# Shaping a minibinder against a bacterial N-acetyltransferase

The target was an N-acetyltransferase from the Terrabacteria group, and its sequence may represent just one domain of the protein.

Target sequence: MEYTYLDHELYIMKEEHHYLLHVTFPLYDTGVVNINHTFVDPSLRGQGVASKMMHETMKFLQSKDLKVVATCPYAVVWLKKHKEYQSMIRQDLMDHLGTECVI

Starting minibinder, 83 residues: QRPSERLRRIIRRYIETLEFIGGDDAEELLRYFLKRTGAKLKSSSATAGSFSDIDVDSFSDDELKILLAFLKRVIEAIADDDQ

Here is the predicted structure of the unmutated complex.
């Protein structure tokens, strides 16, 4: 499966309007994106695909020298467990994003 | 905004996330949770069969806190299984 990388989203699409995987990370502040949405097609759930998608996302953002905040609950929990990306997280900004945004 | 409305918004975000990444095991845990706690609840969501069927507005504030704690554990389990 081959990822498509755009400025504020990453996906694998089976056919038009049918995502197998989808992450969106709109701009939050200069040089900072907000991971606000994650999706895995029902056929792929329970197979470690969401974690692979998150690694791919973080490596892509890292290659662009971007920092992150997260409002997607799965992304928040996942990043808390993956300290290798801790230097990319703007925890100072996450205090302004609402509840459950602590990594 | 009222504290209970903030809590409901947070729970809806958790539910939406589980709709988008949760598998059959996560929905089975939800059915088990609602069955075990729904006998004490008068909400229509107590009979929900999937995350999309949950009516967050049908829960009291105390029930919402219990539901949120459960949803957090489900997401943690999904993140652990993805390792």
């Amino acid at each position: 499966m081959e990822y498509t990388y755009l400025d504020h989203e990453l996906y694998i699409m089976k056919e038009e309007h049918h995502y197998l995987l989808h992450v969106t990370f709109p701009l939050y502040d200069t040089g900072v994106v907000n991971i606000n949405h994650t999706f895995v097609d029902p056929s792929l759930r329970g197979q470690g695909v969401a974690s692979k998608m998150m690694h791919e996302t973080m490596k892509f953002l890292q290659s662009k020298d971007l920092k992150v905040v997260a409002t997607c609950p799965y992304a928040v929990v996942w990043l808390k467990k993956h300290k290798e990306y801790q230097s990319m997280i703007r925890q100072d900004l996450m205090d302004h994003l609402g509840t459950e945004c602590v990594i | 905004q009222r504290p209970s409305e903030r809590l409901r918004r947070i729970i809806r975000r958790y539910i939406e996330t589980l709709e988008f990444i949760g598998g059959d095991d996560a929905e089975e845990l939800l059915r088990y949770f609602l069955k075990r706690t729904g006998a004490k609840l008068k909400s229509s969501s107590a009979t929900a069969g999937s995350f999309s069927d949950i009516d967050v507005d049908s829960f009291s504030d105390d029930e919402l806190k219990i539901l949120l704690a459960f949803l957090k554990r489900v997401i943690e389990a999904i993140a652990d299984d993805d390792q």

The site on the target included a strand from H37 to V40, a loop carrying R45, and a helix presenting P73, Y74, V77, W78 and K81. The binder met it mainly with helices 1 and 3. All structures and binding outcomes here were computed, not measured. Each design was made from the best one so far, the incumbent, and compared with it.

## 1. E19D

Binder E19, in helix 1, hydrogen-bonded through its backbone to target R45. With E19D, predicted affinity was about the same, and the incumbent stayed. Aspartate kept the bond, as might be expected of a contact made by the main chain.

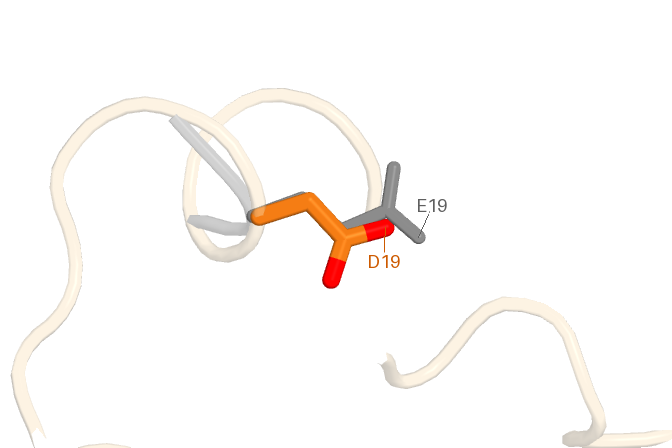
E19D, with the old side chain gray and the new one orange; target residues, blue in close-ups, are too distant to appear here. The close-ups each come from a single predicted structure, whose polar contacts are dashed; only those that persist from model to model count as bonds in the text.

## 2. R13E+E76I+I78V

Binder R13, in helix 1, rested on target P73, while E76 and I78, in helix 3, touched target V77 and Y74 respectively. The triple mutant was predicted to bind far worse and was dropped. It could not be placed reliably on the target, and the loss could not be assigned to any one mutation.

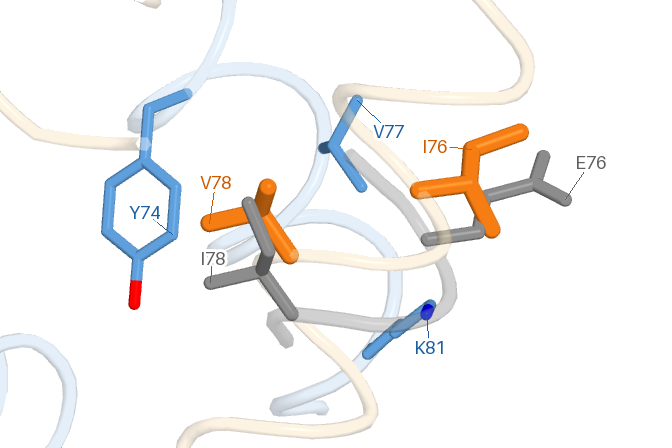
E76I and I78V beside target Y74, V77 and K81.

## 3. R6F

In helix 1, binder R6 only grazed target T99. R6F lowered predicted affinity and was not kept. The phenylalanine did settle against T99, so the contacts alone did not explain the decline.

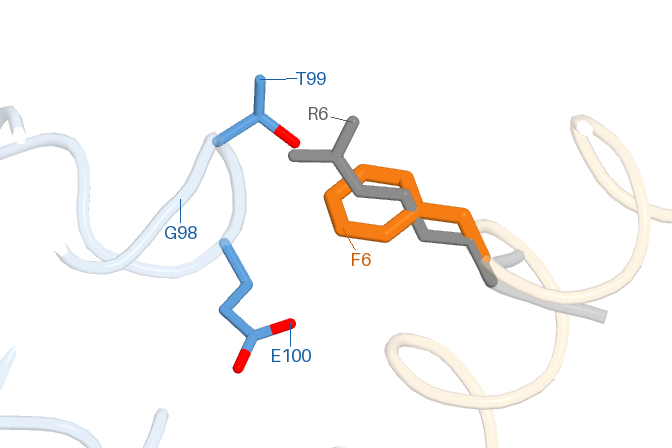
R6F with target G98, T99 and E100.

## 4. I21Y

Binder I21, at the end of helix 1, sat against target T38, F39 and Y74. Predicted affinity was far lower with I21Y, and isoleucine stayed. No dependable bound arrangement emerged. The tyrosine was probably too large for the space between the target's strand and helix.

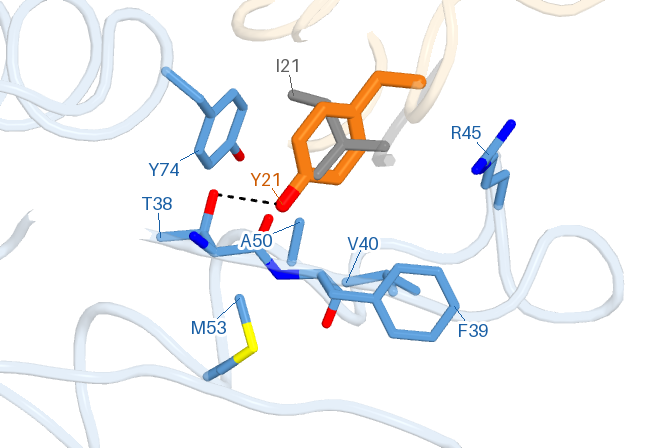
I21Y among target residues including T38, F39, V40 and Y74.

## 5. R6F+F20L+I21V

Binder F20, in helix 1, lay against target H37 and F39, and its backbone hydrogen-bonded to target V40 and R45. Binder R6 brushed target T99, and I21 touched target T38, F39 and Y74. The combination was predicted to bind much worse and was discarded. Its position on the target was uncertain. R6F had been unfavorable alone, but the shares of F20L and I21V could not be separated.

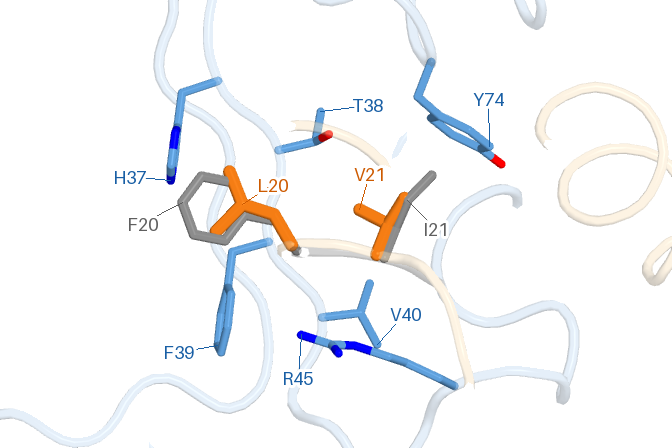
F20L and I21V near target H37 to V40, R45 and Y74.

## 6. T17D

Binder T17, in helix 1, nestled against target P73 and Y74. T17D was predicted to bind worse, leaving the incumbent in place. Aspartate retained both contacts and added a hydrogen bond to the Y74 backbone, while binder R13 gained bonds to the backbones of target N36 and T71. However, binder I75 lost contact with target Y74. That loss, or the cost of partly burying a charge, may have outweighed the new bonds.

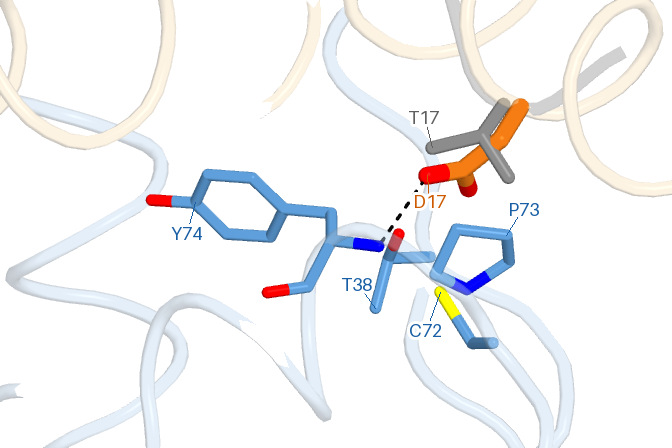
T17D with target T38, C72, P73 and Y74.

## 7. A79L

In helix 3, binder A79 touched target K81. A79L gave far lower predicted affinity and was rejected. The modelled complex was too uncertain for its contacts to be read. Leucine may have reached too far for the two helices to sit together.

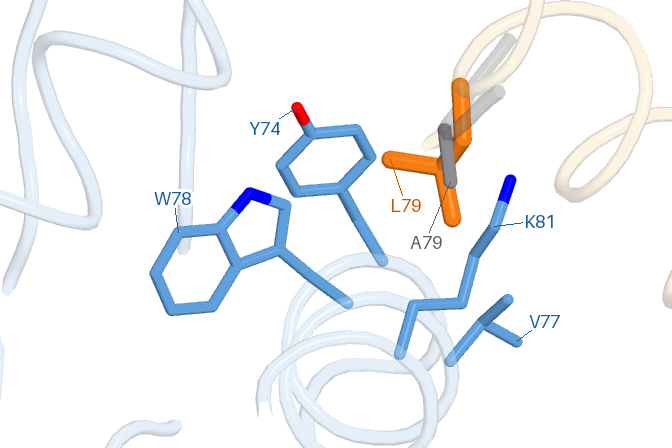
A79L facing target Y74, V77, W78 and K81.

## 8. Y14L

Binder Y14, in helix 1, lay on target P73. With Y14L the design was predicted to bind far worse, so tyrosine remained. There was no trustworthy placement of this variant. Aromatic rings often stack well on proline, and leucine plausibly failed to replace that flat surface.

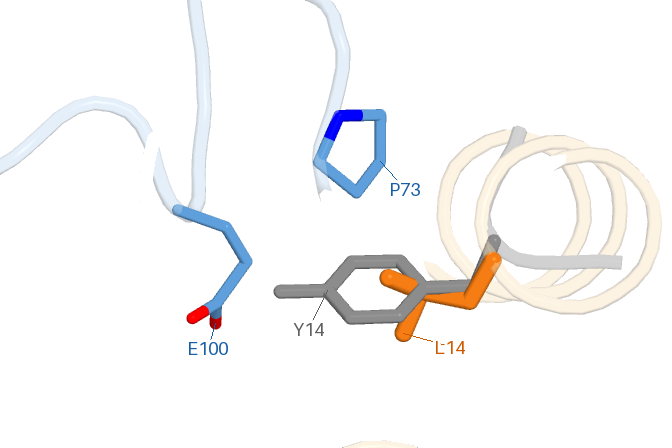
Y14L, laid onto the earlier design's pose, with target P73 and E100.

## 9. R6A

This mutation shortened binder R6, which made only a glancing contact with target T99. Predicted affinity was lower, and arginine was retained. Alanine had no lasting contact with the target. Since both replacements here fared poorly, arginine's charge may have mattered, perhaps through attraction to target E100, although no contact showed this.

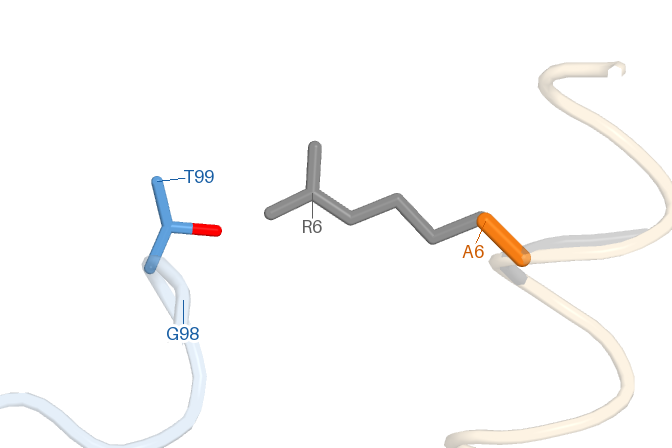
R6A near target G98 and T99.

## 10. F20N

Binder F20 leaned on target H37 and F39 while its main chain bonded to target V40 and R45. F20N was predicted to bind better and became the incumbent. Asparagine kept the F39 contact and both hydrogen bonds but gave up H37. The ring was evidently dispensable, and a smaller polar residue may have sat more comfortably beside the strand, though the contacts did not explain the gain.

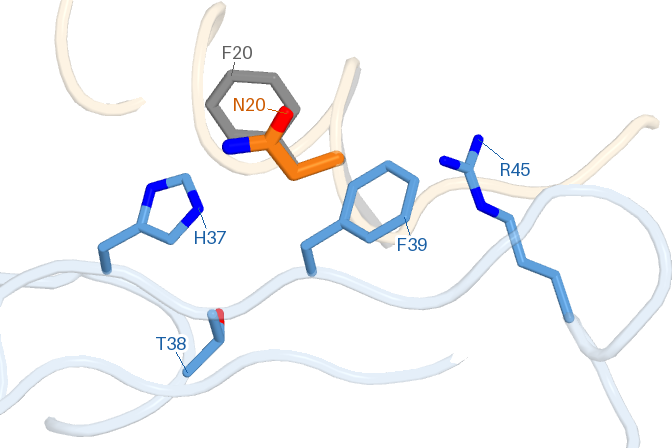
F20N beside target H37, T38, F39 and R45.

## 11. A79V

Binder A79 offered only a methyl group to target K81. Predicted affinity was higher with A79V, which was carried forward alongside F20N. Valine traded K81 for target Y74, V77 and W78. Binder I21 also reached target V40, and binder Q83 hydrogen-bonded to target H82. A short, branched side chain apparently filled a hydrophobic patch that could not accommodate the longer leucine.

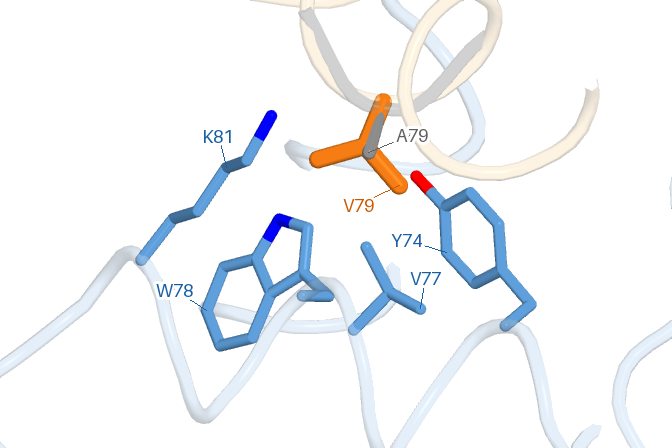
A79V facing target Y74, V77, W78 and K81.

## 12. T17L

Binder T17 still sat against target P73 and Y74. T17L was predicted to bind far worse and was set aside. Leucine touched the same pair, but binder I21 lost target T38, while binder D82 gained contact with target A50 and hydrogen bonds to the backbones of target V49 and A50. These changes suggested that the extra bulk shifted the binder. As with T17D, added hydrogen bonds did not ensure a gain.

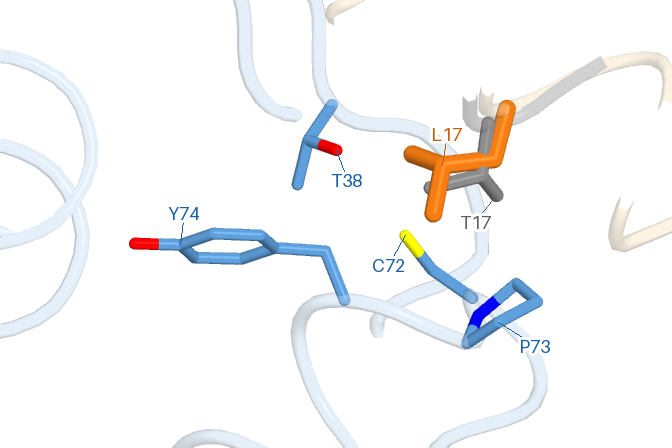
T17L with target T38, C72, P73 and Y74.

## 13. I21V+D24E+I54V

Binder I21 now touched target T38, F39, V40 and Y74, whereas binder D24, in helix 2, and I54, in a loop, had no persistent target contacts. Predicted affinity was essentially unchanged, and the incumbent stood. Binder V21 lost only V40, E24 and V54 stayed off the interface, and binder I75 lost target P73. The site seemed to tolerate this modest trimming.

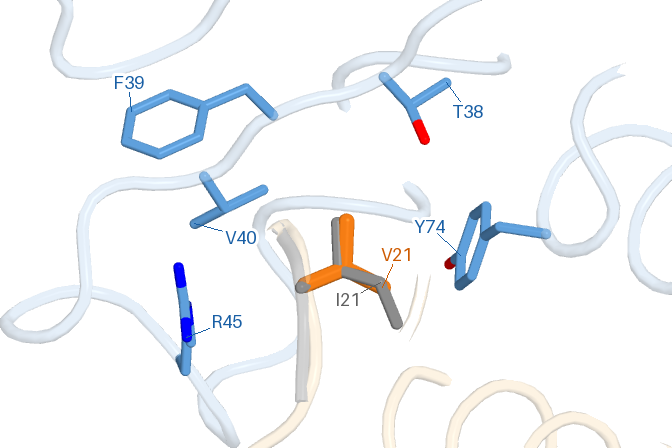
I21V among target T38, F39, V40, R45 and Y74.

## 14. R13M

Binder R13 lay along target P73. R13M was predicted to bind about as well, and the incumbent was unchanged. Methionine touched both T71 and P73 of the target, suggesting that a long, uncharged side chain could stand in for arginine.

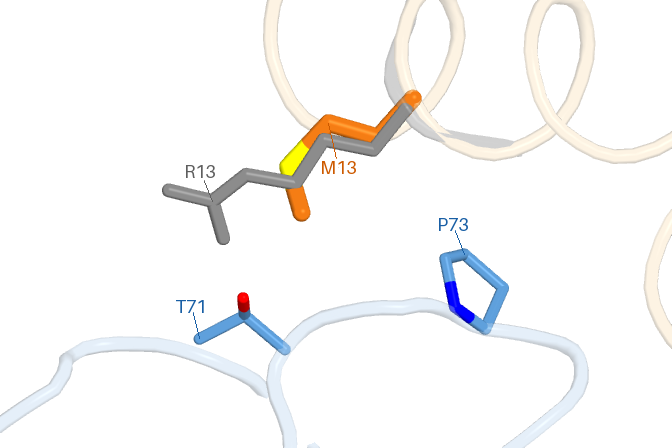
R13M beside target T71 and P73.

## 15. R13M+T17S+G22A

Binder R13 touched target P73, and T17 touched target P73 and Y74. Binder G22, in the loop after helix 1, bonded through its backbone to target R45. Together the mutations gave higher predicted affinity, and all three entered the incumbent.

Binder M13 rested on target T71, and A22 kept the R45 bond. Binder S17 touched P73 and hydrogen-bonded to the Y74 backbone. Elsewhere, binder I75 gained target Y74 and V79 gained target K81, while I21 lost target T38, F39 and V40. Serine may have supplied the bond seen with aspartate without burying a charge. Still, although R13M alone had been neutral, neither T17S nor G22A was isolated, so the credit belonged to the set.

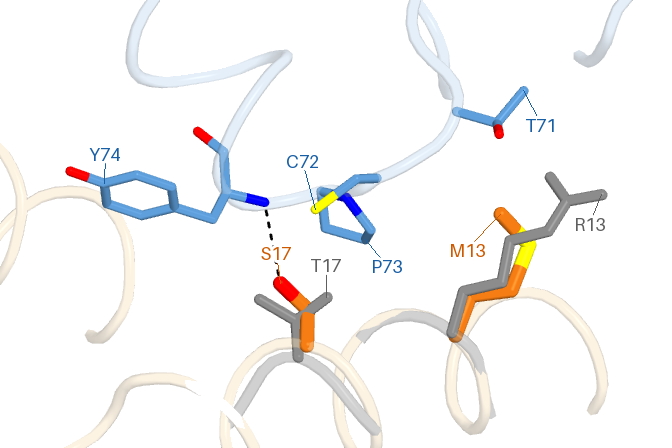
T17S and R13M with target T71, C72, P73 and Y74.

## 16. S17A+I21T+V79F

Binder S17 touched target P73 and bonded to the Y74 backbone, I21 touched target Y74, and V79 met target Y74, V77, W78 and K81. Predicted affinity was much lower for this design, which was dropped. No reliable complex was obtained. The missing hydroxyl at 17, added polarity at 21 and bulk at 79 were all possible causes, the last echoing A79L.

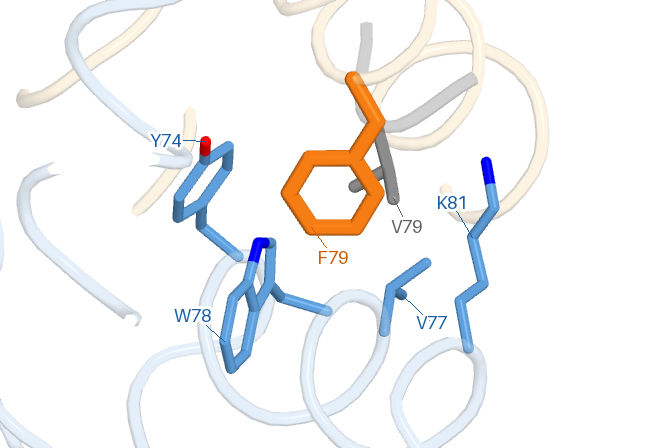
V79F facing target Y74, V77, W78 and K81.

## 17. I21V

In the incumbent, binder I21 contacted only target Y74. I21V made little difference to predicted affinity and was not adopted. Valine preserved that contact, so isoleucine's extra carbon appeared unnecessary, consistent with design 13.

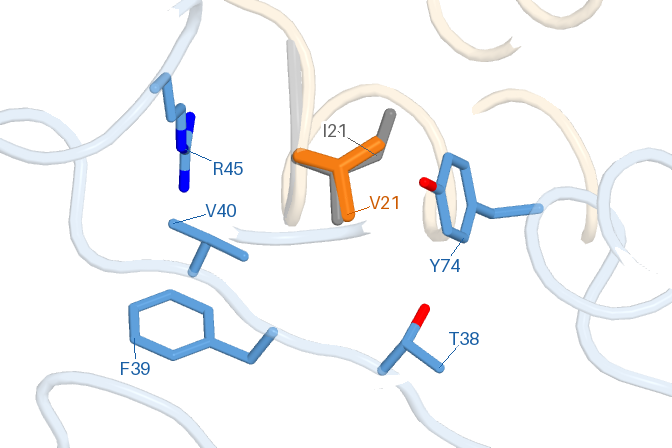
I21V with target T38, F39, V40, R45 and Y74.

## 18. D82Q

Near the end of helix 3, binder D82 touched target G48 and S51 and hydrogen-bonded to target Y74. D82Q was predicted to bind about equally well, so aspartate stayed. Glutamine kept S51 and the hydrogen bond, exchanging G48 for packing against Y74. A polar partner for the tyrosine seemed sufficient, with or without a charge.

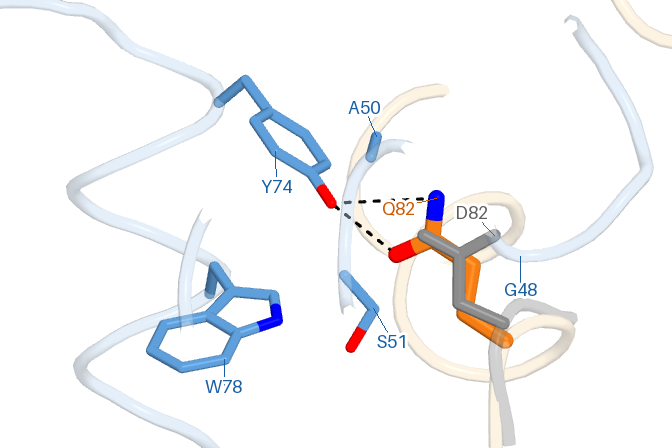
D82Q near target G48, A50, S51, Y74 and W78.

## The resulting binder

The best overall was design 15, carrying R13M+T17S+F20N+G22A+A79V. It was predicted to bind far better than the starting design, and its interface was modelled with confidence.

Final sequence: QRPSERLRRIIRMYIESLENIAGDDAEELLRYFLKRTGAKLKSSSATAGSFSDIDVDSFSDDELKILLAFLKRVIEAIVDDDQ

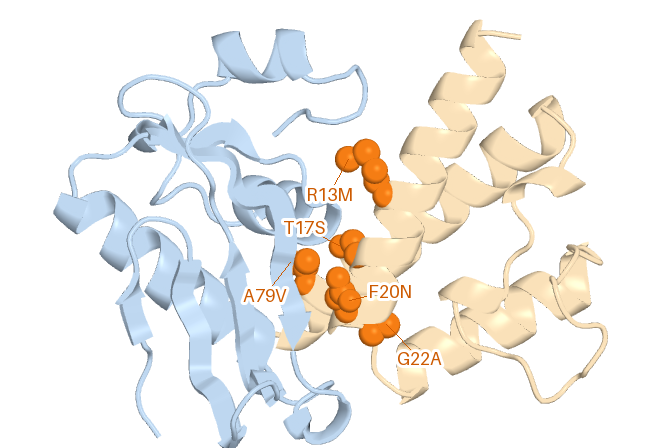
The final complex, with the target pale blue, the binder pale orange and the side chains that differ from the start as orange spheres.

## What this target wants

The predictions favored a binder that surrounded target P73 and Y74 with closely fitted side chains. In binder helix 1, that meant tyrosine at 14 against the proline, a small, neutral hydroxyl residue at 17, and isoleucine or valine at 21. In helix 3, it meant valine at 79 against target Y74, V77, W78 and K81. Binder I75 and the salt bridge from binder D80 to target K81 also belonged to this interface, though neither was varied.

A second anchor came from the binder's backbone at 19, 20 and 22, which bonded to target R45 and, at 20, to target V40. Asparagine was favored over phenylalanine at 20. Binder position 13 accepted arginine or methionine, 19 either acidic residue, and 82 aspartate or glutamine.

The predictions disfavored extra bulk at the close-fitting binder positions, namely leucine at 17 or 79 and tyrosine at 21. They also disfavored aspartate at 17, leucine at 14, and replacing R6 with alanine or phenylalanine.